Side-chain changes in a nanobody against a Copia-like domain

A site that mixes charged, polar and hydrophobic groups poses a chemical problem: a binder must cover the greasy surfaces without stranding polar atoms away from water. Such a site, built from helices and a loop, was the subject here, on the retrotransposon Copia-like N-terminal domain-containing protein of Paxillus involutus. All structures and outcomes below were computed, and remain likely but unverified predictions.

Target sequence: MSPSDTLRPEEILTGPNNYEIWKVRISAKLRVEKVFGVVSGTDIKPAPSTLITSSDIREWQERDEKAHGIIQIRISDSLLMKTRNEPSSKELLHGVTLVCST

Starting nanobody: EVQLQASGGGLVQAGGSLRLSCAASRSISNAYEIGWYRQAPGKQRELVASIDFLGVTNYPDSVKGRFAISRDNAENTVYLQMNSLKPEDTAVYYCNTRLSSRRSFWGQGTQVTVSS

Predicted complex (target, then binder):
């Protein structure tokens, strides 16, 4: 495995002590991957309607799944277990926020 | 469980202002989302303002620019500032706190009546 494919220990959220820098790093990664909007709430899940197709909903779901995975691989096993049932990337971020912020 | 006490409603003339308060029995500083809703007679309850744990606010077009949600974490209180009130804003106003993805609580309503 090459070093470029491996996350450094300081990139993994472990708790309150590294939450602030982790939040900056995770935000940057989500922007690079063009999925920050689903986490921040600016990219709103389309509701089924006369103008919204099932493809539009699936594309949103794919972006959310990508954001969700990006967050999950950057949190400790303890945090992962505590947040394993969060159904969306925004709710996952909220779950880690509850554990890690004051 | 969280108890919510909404207050500040009343009778006001069109063009006037009111400030609603929703006091929480415990900390709501990291609540997933906090919202104000209203229900007029014969109508469904509708969202009029929300603020989430990231500080992002949301307003429907019917109140955008006239209503503002804010919170005071030290007082465990959420406010709704309502300006330029219209008779169609007449409703019972409720606050809701969503503490996590699966747990939410409603306050008692407070009546707002806007006379023309």
């Amino acid at each position: 495995m090459s070093p470029s494919d491996t996350l450094r220990p300081e990139e993994i959220l472990t708790g309150p002590n590294n939450y602030e820098i982790w939040k900056v790093r995770i935000s940057a990664k989500l922007r690079v991957e063009k999925v920050f909007g689903v986490v921040s709430g600016t990219d709103i899940k389309p509701a089924p309607s006369t103008l919204i197709t099932s493809s539009d909903i699936r594309e949103w779901q794919e972006r959310d799944e990508k954001a969700h995975g990006i967050i999950q691989i950057r949190i400790s096993d303890s945090l992962l277990m505590k947040t394993r049932n969060e159904p969306s990337s925004k709710e996952l971020l909220h779950g880690v926020t509850l554990v890690c912020s004051t | 469980e969280v108890q919510l006490q909404a207050s500040g409603g009343g009778l006001v003339q069109a063009g006037g202002s009111l400030r609603l308060s929703c006091a929480a029995s415990r900390s709501i500083s990291n609540a997933y989302e906090i919202g104000w809703y209203r229900q007029a007679p014969g109508k469904q309850r509708e969202l009029v303002a929300s603020i989430d744990f990231l500080g992002v606010t949301n307003y429907p077009d019917s109140v955008k620019g006239r209503f503002a949600i804010s919170r005071d974490n030290a007082e465990n209180t959420v406010y709704l500032q309502m300006n330029s009130l219209k008779p169609e804003d007449t409703a019972v106003y409720y606050c809701n706190t969503r503490l996590s993805s699966r747990r939410s609580f409603w306050g008692q309503g407070t009546q707002v009546t806007v006379s023309s």

Numbering ran sequentially along each chain, without an antibody scheme. Every change was made in the binder's parent sequence, meaning the best design so far.

Trial 1 changed D to K at position 52, F to Y at 53 and L to N at 99. In CDR2, D52 had formed a salt bridge with target K90, and F53 had rested against the target's helical K90, L93, H94 and T97. In CDR3, L99 had grazed target H94. Carrying these changes, the modelled complex appeared far less stable than the parent's, with no reliable pose. Repulsion between the lysines may have contributed.

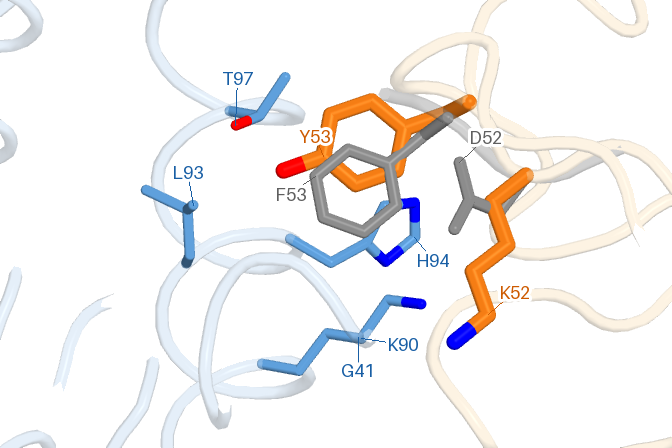
F to Y at 53 and D to K at 52, overlaid on the parent pose near target K90, L93, H94 and T97, with old side chains gray, new ones orange and target residues blue. Dashes in these pictures mark polar contacts in a single prediction; the discussion ignores those that don't recur across predictions.

Trial 2 changed A to S at position 31 in CDR1, V to T at 56 in CDR2 and L to P at 99. A31 and L99 had brushed target H94, and V56 target S40. Introduced into the parent sequence, these produced a predicted gain in binding and were kept. S31 and P99 stayed marginal, while T56 hydrogen-bonded to the backbone of target S40. Threonine offers a hydroxyl in a valine-like shape, a plausible but unisolated source of the gain.

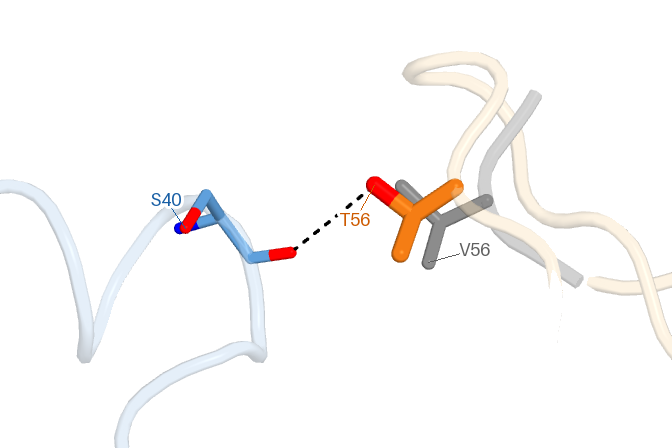
V to T at 56, beside target S40.

Trial 3 changed S to G at position 31 and L to S at 54 in CDR2. S31 had skimmed target H94, and L54 had leaned on target S40. Per the model, the pair probably impaired recognition severely, leaving no dependable pose. Lost hydrophobic bulk or a looser CDR1 could have been responsible.

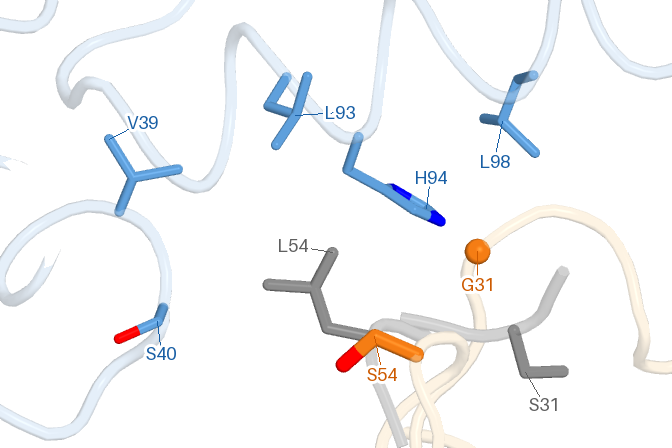
L to S at 54 and S to G at 31, overlaid on the parent pose near target S40, L93 and H94.

Trial 4 changed F to N at position 53 and, in CDR3, S to K at 101 and R to Q at 102. F53 had covered the target helix, binder S101 had packed against and hydrogen-bonded to target E91, and R102 had salt-bridged target E86. With these changes, the predicted complex appeared far less stable, and its arrangement was uncertain. Ring packing and polar pairing may both have suffered.

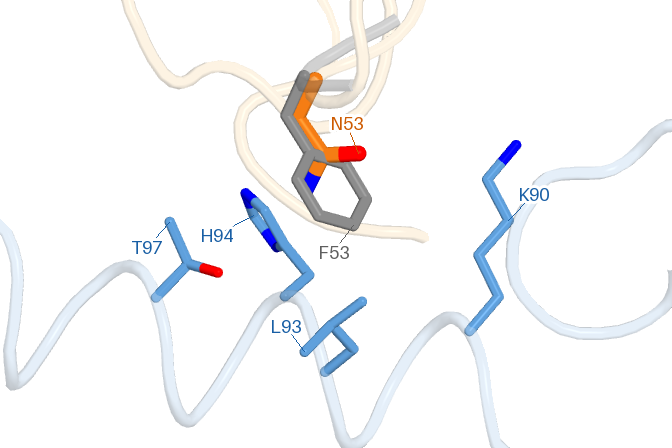
F to N at 53, overlaid on the parent pose near target K90, L93, H94 and T97.

Trial 5 changed F to L at position 53, L to A at 54 and R to K at 102. The old residues had met the target's helix, S40 and E86, respectively. Together, the replacements produced a large predicted loss in binding, without a trustworthy pose. Since lysine preserved the charge, the smaller CDR2 side chains seemed the likelier cause.

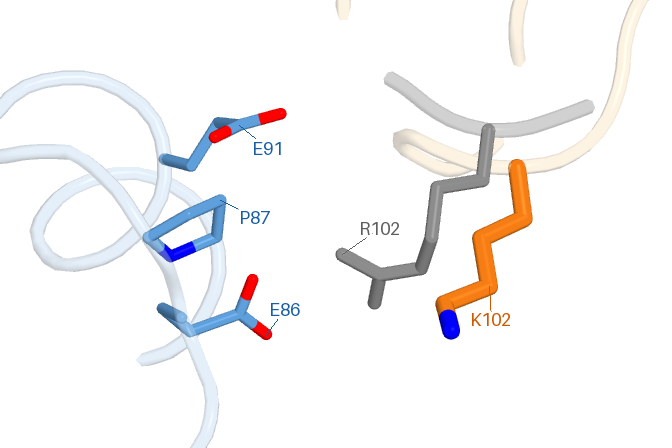
R to K at 102, overlaid on the parent pose near target E86, P87 and E91.

Trial 6 changed Y to K at position 32, D to W at 52 and F to I at 53. In CDR1, Y32 had lain against target K90, E91 and H94, its backbone hydrogen-bonding to H94. D52 had paired with K90, and F53 had covered the same helix. Per the model, recognition was probably much impaired, and placement was unclear. Losing both original rings and a salt bridge plausibly dismantled the central contacts.

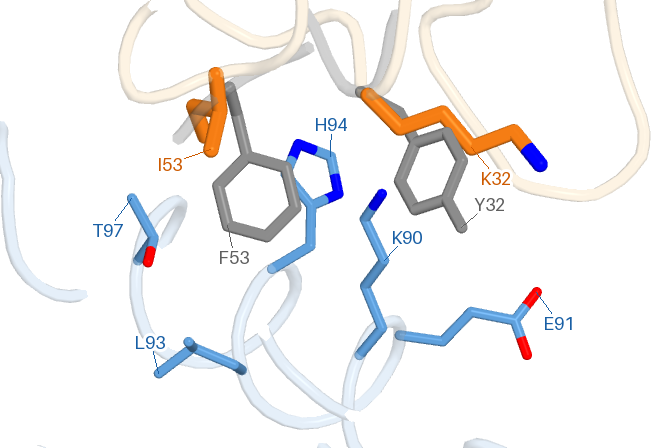
Y to K at 32 and F to I at 53, overlaid on the parent pose near target K90, E91, L93 and H94.

Trial 7 changed Y to T at position 32, L to F at 54 and P to I at 99. Y32 had contacted target K90, E91 and H94, L54 had met target S40, and P99 had grazed H94. Carrying these, the modelled complex appeared far less stable and lacked a settled pose. Threonine probably could not span the surface that tyrosine had covered.

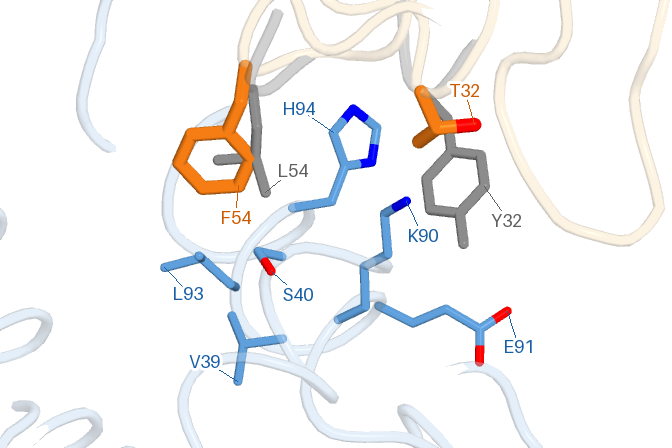
L to F at 54 and Y to T at 32, overlaid on the parent pose near target S40, K90, E91 and H94.

Trial 8 changed T to Q at position 56 and S to D at 101. The old residues had hydrogen-bonded to the target's S40 backbone and E91, respectively. Introduced into the parent, the pair produced a steep predicted loss in binding, with no credible pose. Aspartate may have repelled E91, and glutamine may have overreached the backbone.

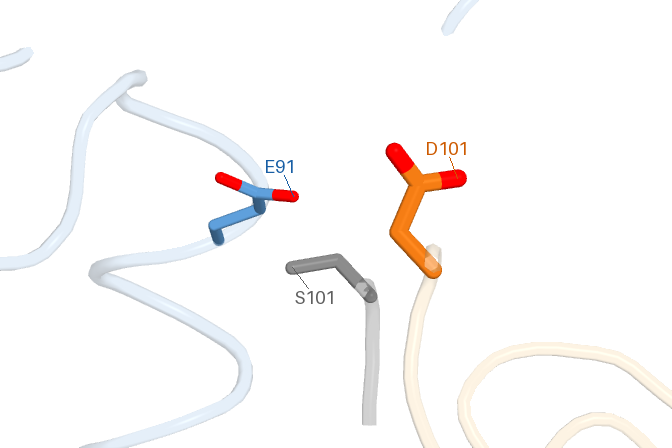
S to D at binder position 101, beside target E91.

Trial 9 changed F to L at position 53 and R to Y at 102. F53 had sat on the target helix, and R102 had paired with target E86. The model suggested badly impaired recognition and could not place the binder reliably. The missing flat ring at 53, the missing charge at 102, or both could have accounted for this.

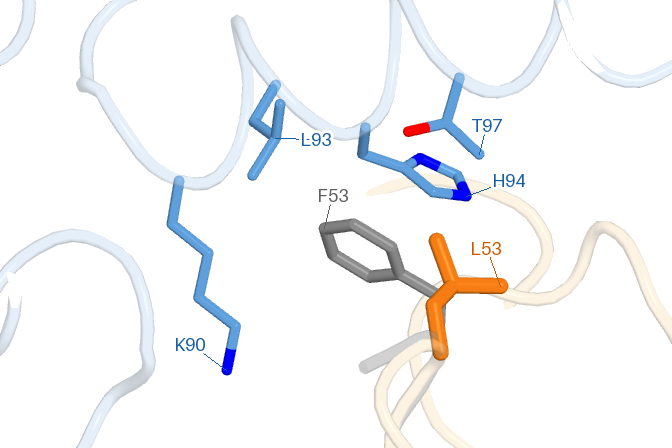
F to L at 53, overlaid on the parent pose near target K90, L93, H94 and T97.

Trial 10 changed S to H at position 31 and D to Y at 52. S31 had brushed target H94, and D52 had salt-bridged target K90. With this pair, the computed complex appeared less stable than the parent's. H31 remained peripheral. Y52 packed against target V39, S40 and K90 and hydrogen-bonded to the V39 and K90 backbones, but binder F53 lost its packing against K90. The bulky tyrosine may have gained contacts at its neighbor's expense.

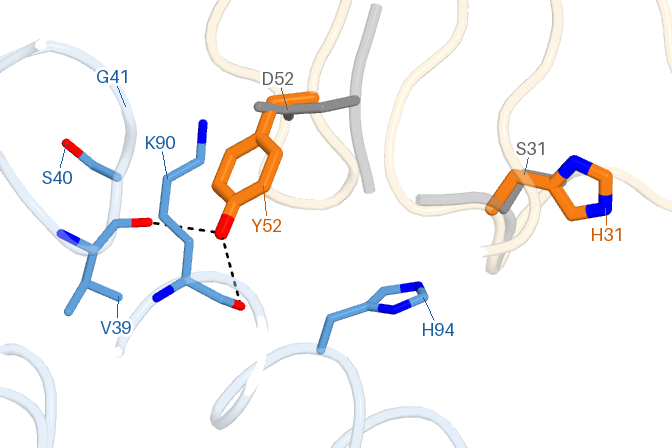
D to Y at 52 and S to H at 31, near target V39, S40, K90 and H94.

Trial 11 changed N to G at position 30, D to E at 52 and F to A at 53. In CDR1, N30 had hydrogen-bonded to target S101 and, through its backbone, to target H94. D52 had paired with target K90, and F53 had covered the helix. These changes produced a large predicted loss in binding and an unresolved pose. Glutamate kept the charge, so truncating the other two side chains probably mattered more.

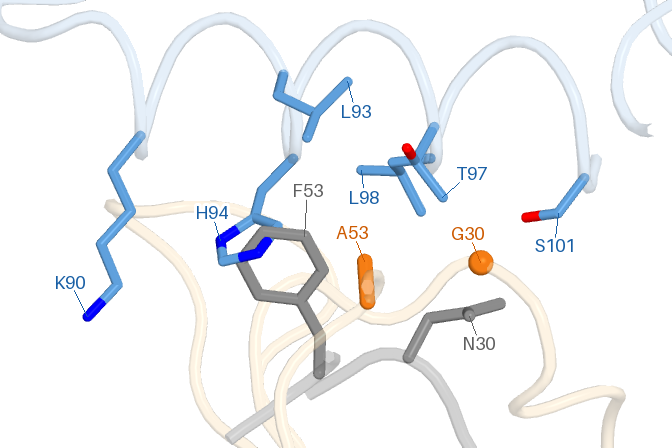
F to A at 53 and N to G at 30, near target L93, H94, T97 and S101.

Trial 12 changed D to N at position 52 and, in CDR3, R to K at 98 and S to T at 100. D52 had salt-bridged target K90, R98 had made no lasting contact, and S100 had grazed target H94. Per the model, the set probably enhanced recognition, and it was carried forward. N52 hydrogen-bonded to the target's S40 backbone, T100 brushed target H94 and L98, and K98 found no steady partner. Binder L54 also gained packing against target V39. A compact neutral amide may have suited this spot better than a charge, though it was not tested alone.

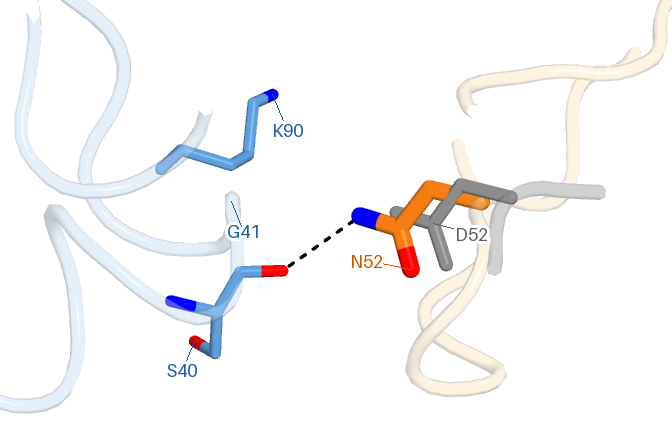
D to N at 52, near target S40, G41 and K90.

Trial 13 changed G to D at position 55 and N to L at 58, both in CDR2 and neither previously in steady contact with the target. Carrying these, the modelled complex appeared more stable, and the variant became the parent sequence. L58 lightly touched target loop residues G41 and I44, while D55 had no consistent partner. Such sparse contacts did not explain the gain.

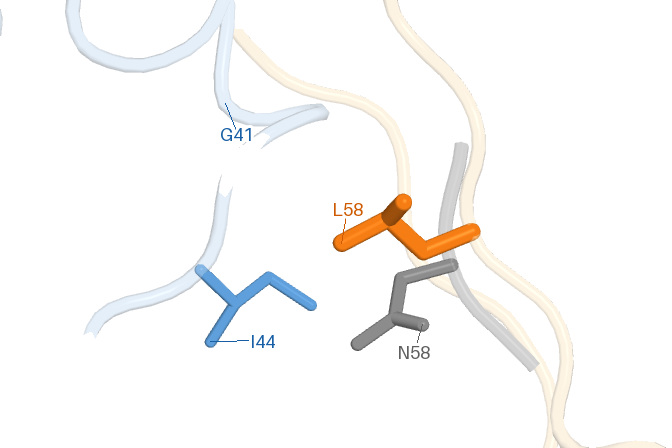
N to L at 58, near target G41 and I44.

Trial 14 changed F to A at position 53 and L to V at 58. F53 had pressed on target K90, L93, H94 and T97, while L58 had skimmed the target loop. Introduced into the parent, the pair produced a large predicted loss in binding, with no reliable pose. Removing the ring probably outweighed shortening a peripheral side chain.

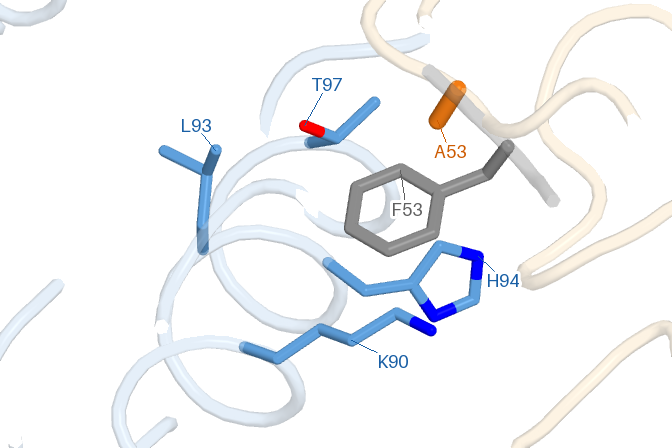
F to A at 53, near target K90, L93, H94 and T97.

Trial 15 changed F to H at position 53 and L to P at 58, replacing the same helix and loop contacts. Per the model, recognition probably deteriorated sharply, and the geometry was uncertain. Histidine may have been too small and polar a ring, or proline may have distorted the binder's backbone.

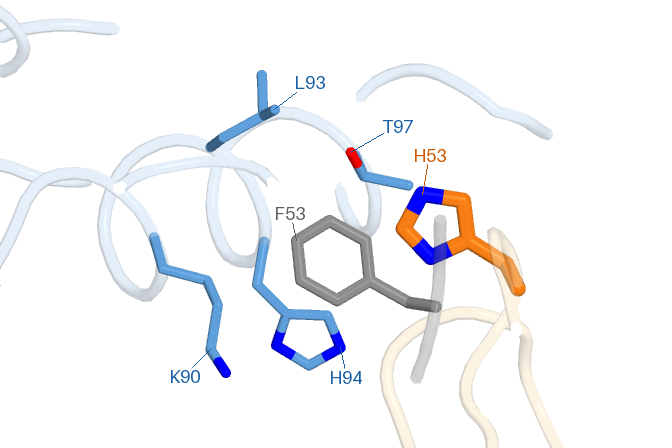
F to H at 53, overlaid on the parent pose near target K90, L93, H94 and T97.

Trial 16 changed N to S at position 30, T to V at 100 and S to T at 101. N30 had hydrogen-bonded to target H94 and S101, T100 had grazed H94, and binder S101 had engaged target E91. With these changes, the predicted complex appeared far less stable and had no clear pose. The hydrogen bonds may have depended on precise side-chain length and shape.

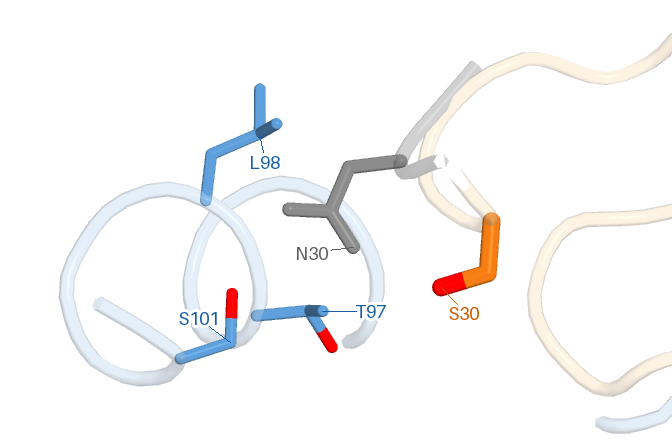
N to S at 30, overlaid on the parent pose near target T97, L98 and S101.

Trial 17 changed N to H at position 52 and T to S at 100. N52 had hydrogen-bonded to the target's S40 backbone, and T100 had brushed target H94. The pair produced a large predicted loss in binding. Yet H52 hydrogen-bonded to the backbones of target V39 and S40 and packed against S40 and K90, binder L54 reached target F36, and S100 still brushed H94. These richer contacts left the loss unexplained.

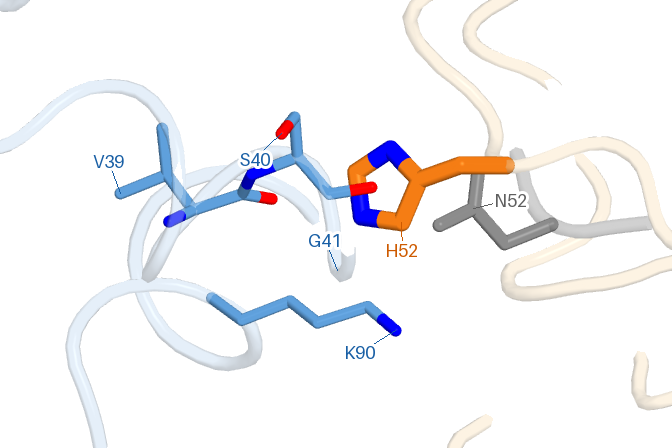
N to H at 52, near target V39, S40, G41 and K90.

Trial 18 changed N to L at position 30 and F to E at 53. N30 had hydrogen-bonded to target H94 and S101, and F53 had covered the helix. Per the model, the pair probably impaired recognition greatly, leaving no convincing pose. Leucine's side chain cannot hydrogen-bond, and a carboxylate beside target L93 was probably costly to bury.

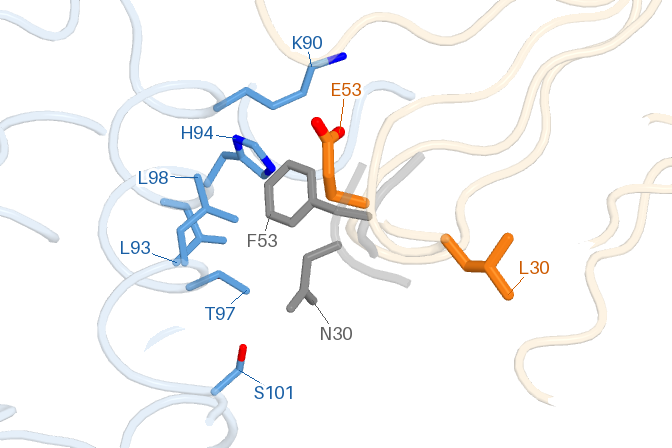
F to E at 53 and N to L at 30, overlaid on the parent pose near target L93, H94, T97 and S101.

The best design came from trial 13 and combined the changes of trials 2, 12 and 13. It was predicted to bind far better than the start, through a confidently modelled interface.

Final sequence: EVQLQASGGGLVQAGGSLRLSCAASRSISNSYEIGWYRQAPGKQRELVASINFLDTTLYPDSVKGRFAISRDNAENTVYLQMNSLKPEDTAVYYCNTKPTSRRSFWGQGTQVTVSS

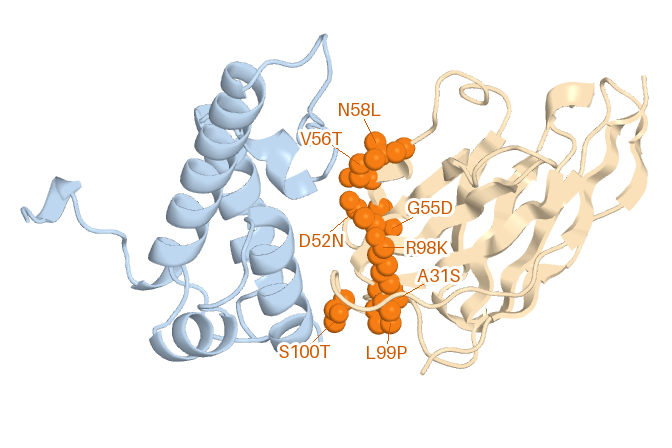
The final complex, with the target pale blue, the binder pale orange and side chains that differ from the start as orange spheres.

The predictions favored aromatic side chains over the target helix: binder Y32 against K90, E91 and H94, and binder F53 against K90, L93, H94 and T97. Every variant replacing either fared far worse, although each carried other changes too. Beside them, the model preferred leucine at binder position 54, against target V39 and L93.

Around this core, the predictions favored compact, neutral hydrogen-bonding residues: binder N52 and T56 for the target's S40 backbone, binder N30 for target S101, and binder S101 for target E91. Binder R102, which had paired with target E86, was also retained. The model disfavored combinations that put a ring at 52, a charge at 101 or a smaller side chain at 53 or 54, and extra contacts alone did not ensure stronger predicted binding.